# Side-chain swaps in a minibinder against a PilZ domain-containing protein

The site on this PilZ domain-containing protein from Nitrospirota poses a mixed chemical problem. Its strands present nonpolar side chains among charged ones, next to a glycine-containing loop that offers much of its surface as backbone. A binder has to cover the greasy parts without stranding polar groups away from water.

Target sequence: MPSASRFVIRTYHRIPVRCSIYYMGGEFLGKGTVMNMSRNGFRVLGDHQVVPGMELAVRLSLSDKDEPVEMQRVVIRWVRGLLFGAKVVMVKPDDQDRIGTFLSARLRTYLNPTLDRISS

The starting design is a 65-residue minibinder that meets the site with two helices.

Starting sequence: MSEEERLTHRLYKLMDNLIKSIEQFEEKIRQGEAGSPEIRRILRRIRRLARRSPRTWRRIMRVRQ

The two are predicted to dock like this:
């Protein structure tokens, strides 16, 4: 894809994913699916109720083959039933790089069907 | 290493062990081994780990205050 003709996409764009996640708020262990993700936030459909402002410890599986990402500090931004949005406040640099690489790979795959439609 | 970093590491070790124990439990149920002595031992471990997590979590929250 030539960069000179590429449509500009913001780097914080939310990308559709389906990653398994465990989340803990001290008194519970929840399990869920990450529905979309950016470098600093994600949306989860979980099995345990949370509330805005709640802090979580998170264990996120980007793939079945790799060690899970452990996020040091995550804060719930909004809740809609069992669906919630979370902000990543602190994550180790190596894990941030792993997330970035994952999202970049997913974005390239996501764009390929769109580019086919344009070329037709 | 800060106290928050030490406590957070401890919590993630508890979380990992808890997750692994739950997955072991689920696998044995799928294999039809419900009610075995091994299942009972796994459940006791799960309960023990789940009780330790709130204490560690509360210490982290105090440090973050």
């Amino acid at each position: 894809m030539p960069s000179a003709s590429r449509f500009v996409i913001r780097t914080y764009h939310r990308i559709p994913v389906r990653c398994s996640i465990y989340y803990m708020g001290g008194e519970f262990l929840g399990k869920g699916t990450v529905m979309n993700m950016s470098r600093n936030g994600f949306r989860v459909l979980g099995d345990h109720q949370v509330v805005p402002g709640m802090e979580l410890a998170v264990r996120l599986s980007l793939s079945d083959k790799d060690e899970p990402v452990e996020m040091q500090r995550v804060v719930i931004r909004w809740v809609r039933g069992l669906l919630f949005g979370a902000k990543v406040v602190m994550v180790k640099p190596d894990d941030q790089d792993r997330i970035g690489t994952f999202l970049s790979a997913r974005l390239r795959t996501y764009l390929n069907p769109t580019l086919d439609r344009i070329s037709s | 290493m800060s106290e928050e970093e030490r406590l957070t590491h401890r919590l993630y070790k508890l979380m990992d062990n808890l997750i692994k124990s739950i997955e072991q439990f689920e696998e044995k149920i799928r294999q039809g081994e419900a009610g075995s002595p091994e299942i009972r031992r796994i459940l006791r471990r799960i309960r023990r780990l789940a009780r330790r997590s709130p204490r560690t979590w509360r210490r982290i929250m105090r440090v973050r205050q």

All structures and binding outcomes here are computed predictions, not experimental measurements. Each round compares one swap in the binder with the baseline, the best design up to that point.

## Round 1: R64A

Binder Arg64, on helix 2, forms a salt bridge with target Glu55, hydrogen-bonds to the Gln72 backbone and lies against the like-charged Arg73. For binding to the target, R64A is predicted to be very harmful.

The variant cannot be placed reliably on the target. Arginine's polar links probably outweigh any repulsion from Arg73, and alanine supplies none of them.

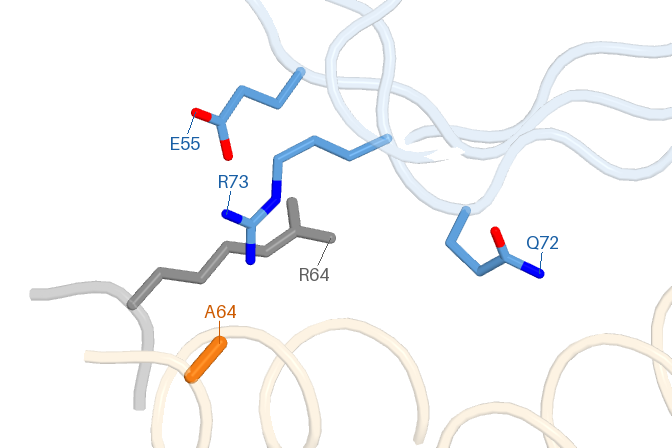
R64A, with the old side chain in gray, the new one in orange, and target Glu55, Gln72 and Arg73 in blue. Dashes in these pictures mark polar contacts in a single prediction; the text goes by what most predictions agree on, which may be fewer bonds.

## Round 2: Y12N

Binder Tyr12, on helix 1, rests against target Ala57, Val58, Glu70 and Met71, and hydrogen-bonds to the backbones of Val58 and Met71. After Y12N, the modelled interface is much less stable.

No trustworthy binding arrangement emerges. Asparagine can form hydrogen bonds, but is likely too short and polar to replace the ring's packing.

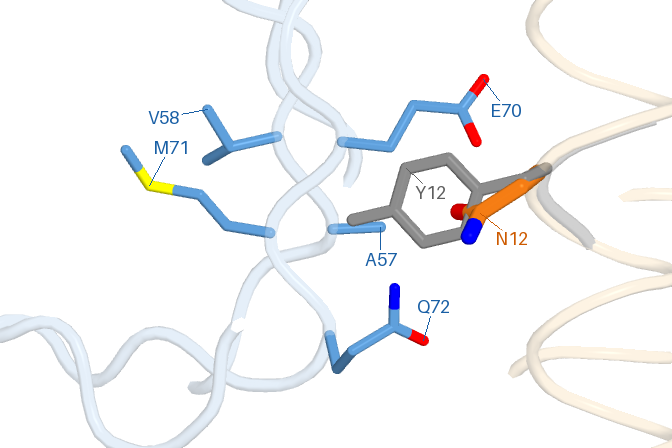
Y12N laid onto the baseline pose, beside target Ala57, Val58, Glu70, Met71 and Gln72.

## Round 3: L18N

Binder Leu18 makes a nonpolar contact with target Leu29. L18N is a large predicted regression from the baseline.

The variant's position on the target is uncertain. An amide is presumably a poor partner for leucine, and asparagine may also weaken helix 1.

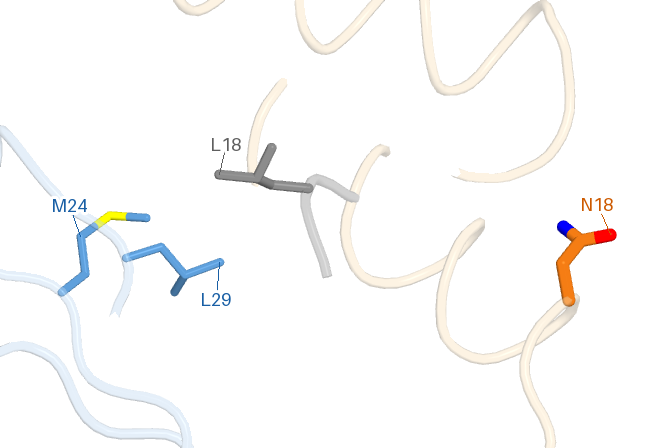
L18N laid onto the baseline pose, near target Met24 and Leu29.

## Round 4: M61L

Binder Met61, on helix 2, only grazes target Glu55. The computed verdict on M61L is a loss.

Leucine brushes Glu55 just as lightly, so the contacts do not explain the result.

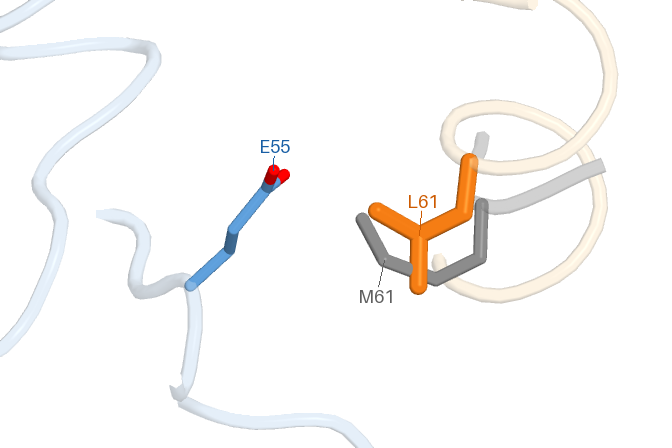
M61L beside target Glu55.

## Round 5: M61I

Isoleucine now replaces the same binder methionine, with its faint contact to target Glu55. M61I appears detrimental to predicted binding.

Isoleucine sits more fully against Glu55, to no benefit. Since both branched replacements lose, methionine's flexible, unbranched shape may matter here.

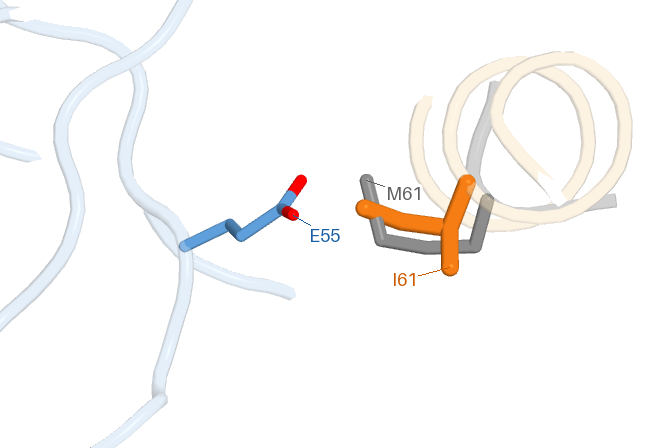
M61I beside target Glu55.

## Round 6: E23Q

Binder Glu23, on helix 1, hydrogen-bonds to target Tyr22. For binding, E23Q is predicted to make little difference, and the baseline stands.

Glutamine keeps only a glancing contact with Tyr22, which suggests that the hydrogen bond contributes little.

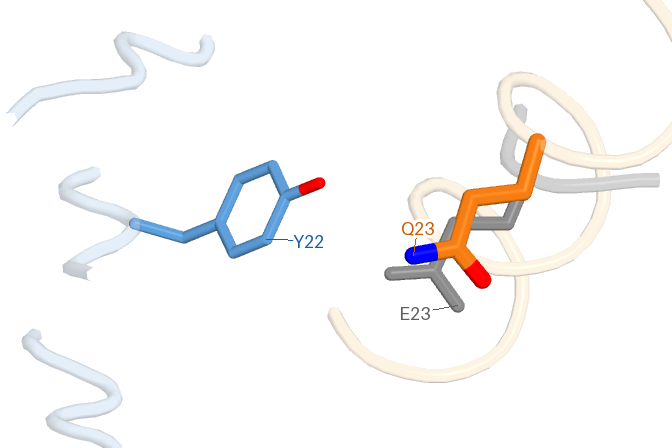
E23Q beside target Tyr22.

## Round 7: M15G

Binder Met15, on helix 1, nestles among target Tyr22, Tyr23, Met24, Leu29 and Ala57. The interface after M15G is expected to be far less stable.

There is no dependable bound model. Removing the side chain probably leaves a gap over this nonpolar patch, and glycine tends to loosen helices.

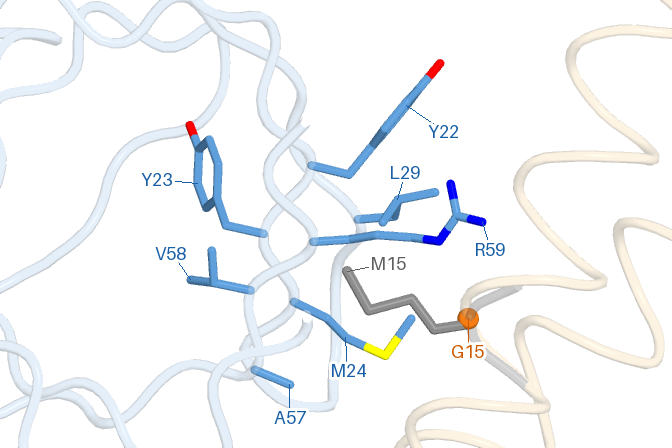
M15G laid onto the baseline pose, with target residues including Tyr22, Tyr23, Met24, Leu29 and Ala57.

## Round 8: W57N

Binder Trp57, on helix 2, covers target Gly25 and Gly26 in the loop and Glu55 and Leu56 on a strand. W57N marks a steep computed decline from the baseline.

The variant finds no convincing placement. Glycines let a flat ring approach the backbone closely, and a small amide likely cannot cover the same surface.

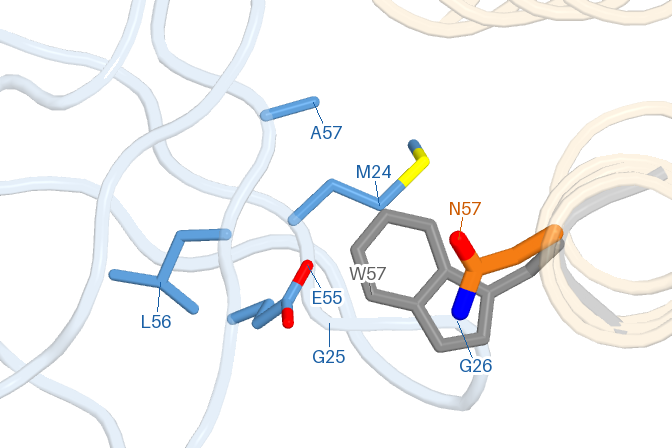
W57N laid onto the baseline pose, with target Met24 to Gly26 and Glu55 to Ala57.

## Round 9: M15W

This swap enlarges binder Met15, which touches target Tyr22, Tyr23, Met24, Leu29 and Ala57. The predicted verdict on M15W is a heavy loss.

The bound geometry is too uncertain to assign contacts. Together with glycine, tryptophan suggests a space that needs filling but cannot take a bulky, rigid ring.

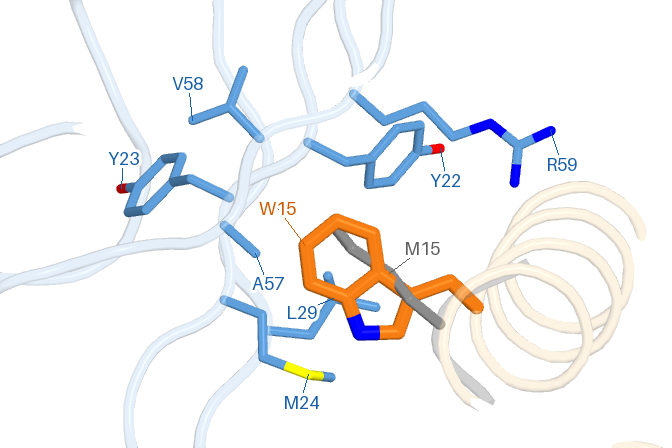
M15W with target residues including Tyr22, Tyr23, Met24, Leu29 and Ala57.

## Round 10: Y12F

Y12F removes the hydroxyl from binder Tyr12, which hydrogen-bonds to the target backbone at Val58 and Met71 and also touches Ala57 and Glu70. The swap appears highly beneficial to predicted binding and enters the baseline.

Phenylalanine gives up the hydrogen bonds, keeps the packing and adds target Gln72. Read alongside Y12N, this points to the ring as the useful part. Stripping water from the hydroxyl may cost more than its bonds repay.

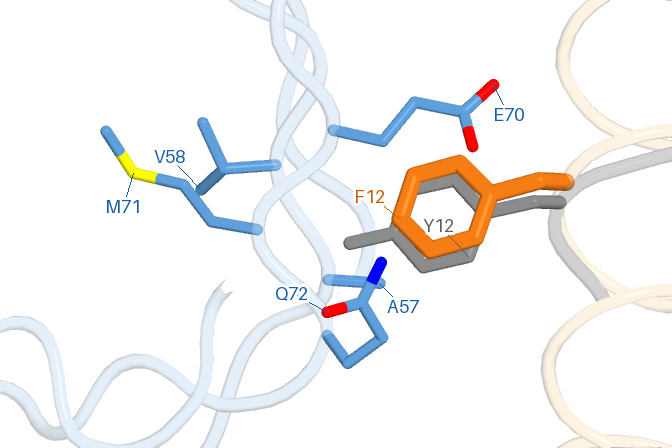
Y12F among target Ala57, Val58, Glu70, Met71 and Gln72.

## Round 11: M15R

In the Y12F baseline, binder Met15 lies against target Met24 and Leu29. For binding, M15R is predicted to be severely harmful.

Arginine hardly reaches either residue, and the binder shifts. Its Phe12 leaves target Glu70, Met71 and Gln72, while its Glu4 meets target Gln72 and Met90 and forms a salt bridge with Arg73. A charge on the nonpolar patch probably forces this move, which the new contacts do not offset.

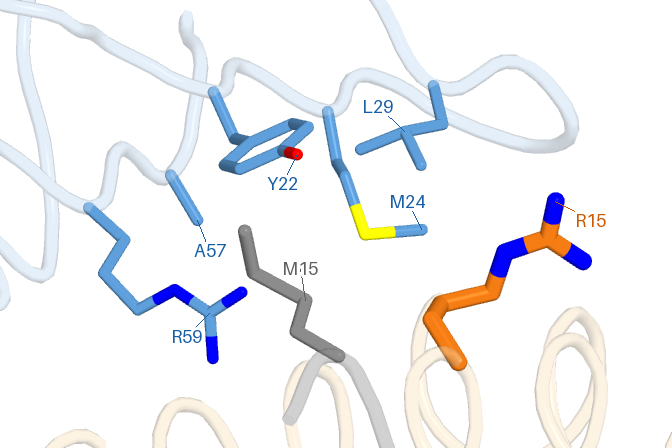
M15R with target Tyr22, Met24, Leu29, Ala57 and Arg59.

## Round 12: I19Y

Binder Ile19, a helical turn beyond Met15, contacts target Tyr22 and Arg59. After I19Y, the computed interface is much less stable.

Tyrosine touches target Tyr22 and Leu29. Binder Glu4 gains contact with target Gln72 and a salt bridge with Arg73, but binder Phe12 loses Met71 and Gln72, and binder Glu23 loses its bond to Tyr22. The larger side chain may lever helix 1 out of its fit.

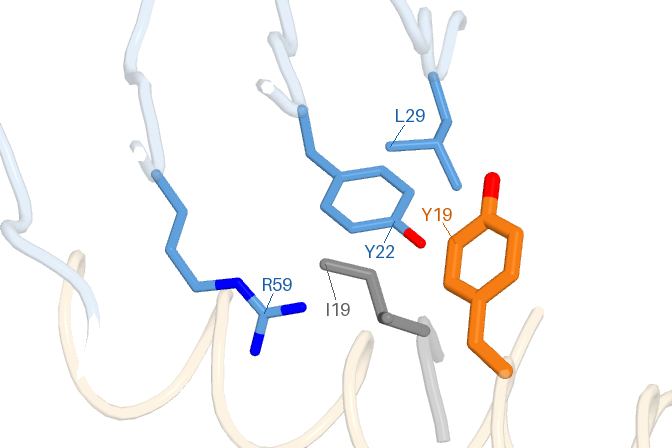
I19Y beside target Tyr22, Leu29 and Arg59.

## Round 13: P54F

Binder Pro54, on helix 2, touches Glu27 in the target loop. P54F is a predicted improvement on the baseline, which becomes Y12F/P54F.

Phenylalanine keeps Glu27 and reaches target Met24 and Phe28, although binder Leu11 loses its contact with Met24. Broader nonpolar coverage around the loop is the likely reason, and removing proline may also relax the local backbone.

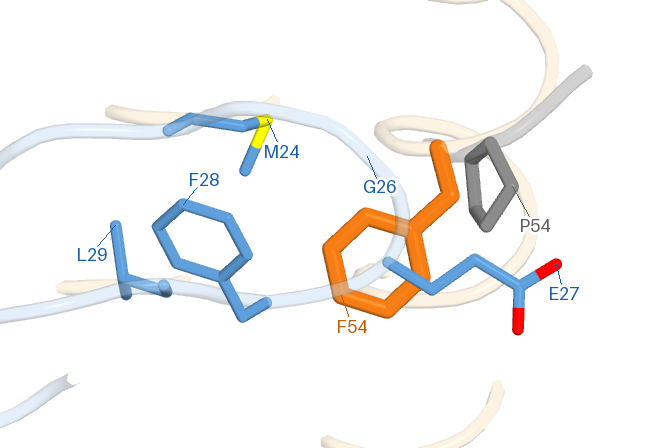
P54F with target Met24, Gly26, Glu27, Phe28 and Leu29.

## Round 14: I19V

I19V trims a carbon from binder Ile19, which sits against target Tyr22 and Arg59. The computed verdict is neutral, so isoleucine stays.

Valine keeps the same partners. Given the tyrosine result, this position seems to suit a compact, branched side chain.

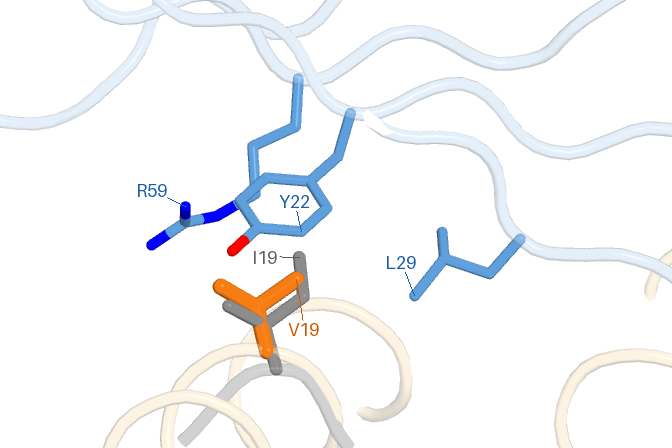
I19V beside target Tyr22, Leu29 and Arg59.

## Round 15: N17E

Binder Asn17, on helix 1, has no persistent contact with the target. N17E appears inconsequential for predicted binding and is not kept.

Glutamate finds no partner either, which probably explains the tolerance. Binder Asp16 comes near the like-charged target Glu70 without evident cost.

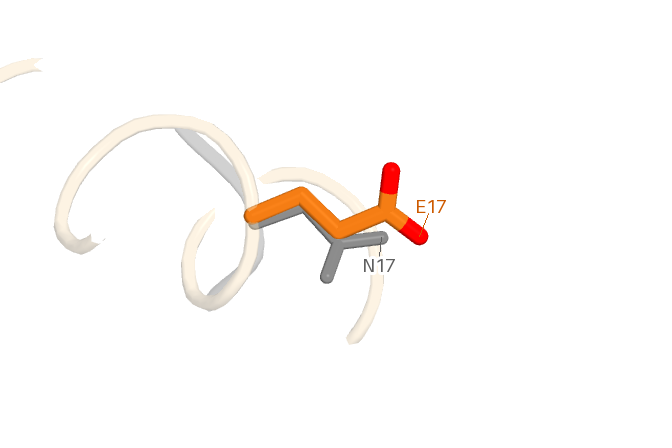
N17E, with no target residue close enough to be drawn.

## Round 16: W57F

In the current baseline, binder Trp57 spans target Gly25, Gly26, Glu55, Leu56 and Ala57. For binding, W57F is predicted to be beneficial, and it joins the baseline.

Phenylalanine trades Glu55 for target Met24. Binder Met15 gains target Ala57, binder Phe54 gains target Gly26, and binder Arg58 exchanges its salt bridge with target Glu27 for a hydrogen bond to the Gly26 backbone. The smaller ring plausibly lets its neighbours settle closer while preserving the flat face that asparagine lacks.

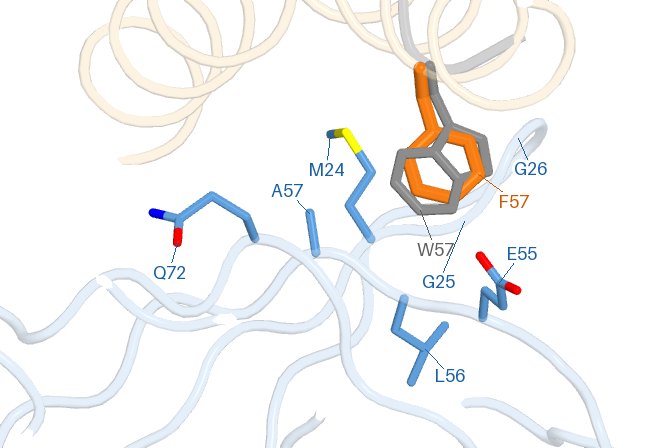
W57F with target residues including Met24, Gly25, Gly26, Glu55, Leu56 and Ala57.

## Round 17: T8G

Binder Thr8, early in helix 1, leans on target Gln72. After T8G, the modelled interface is about as stable as before, and threonine is retained.

Glycine only skims Gln72, while binder Met15 loses target Ala57 and binder Phe57 loses target Met24. These particular contacts seem to carry little weight.

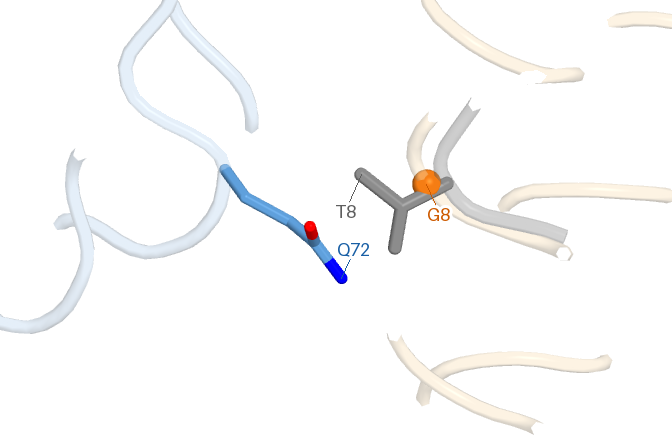
T8G beside target Gln72.

## The Y12F/P54F/W57F design

The best design overall carries Y12F/P54F/W57F. It is predicted to bind far better than the start, and its interface is modelled with confidence.

Final sequence: MSEEERLTHRLFKLMDNLIKSIEQFEEKIRQGEAGSPEIRRILRRIRRLARRSFRTFRRIMRVRQ

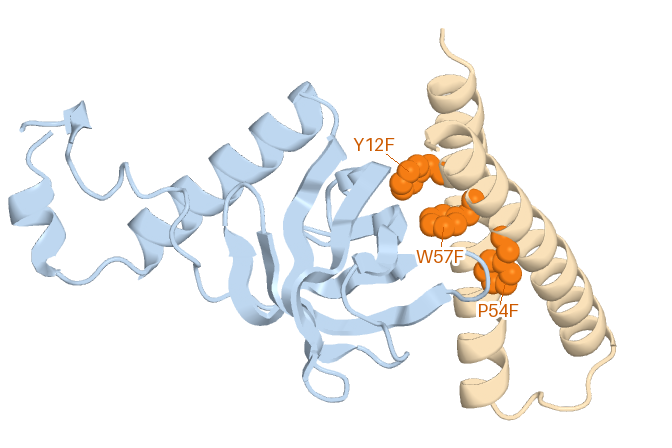
The final complex, with the target in pale blue, the binder in pale orange and the Y12F/P54F/W57F side chains as orange spheres.

## What this target wants from a binder

On binder helix 1, the predictions favor well-fitted nonpolar side chains. Phenylalanine suits position 12, against target Ala57 and Glu70 to Gln72. Methionine suits position 15, over target Met24, and leucine suits position 18, against target Leu29. Position 19, facing target Tyr22 and Arg59, takes isoleucine or valine.

On helix 2, they favor phenylalanines at 54 and 57, covering target Met24 and the adjoining loop. They also favor keeping binder Arg64, with its links to target Glu55 and the Gln72 backbone, and binder Met61, for less clear reasons. Binder positions 8, 17 and 23 each tolerate the one swap tried.

The predictions disfavor small polar residues at binder positions 12, 18 and 57, large rings at 15 and 19, glycine or arginine at 15, branched side chains at 61 and truncation at 64.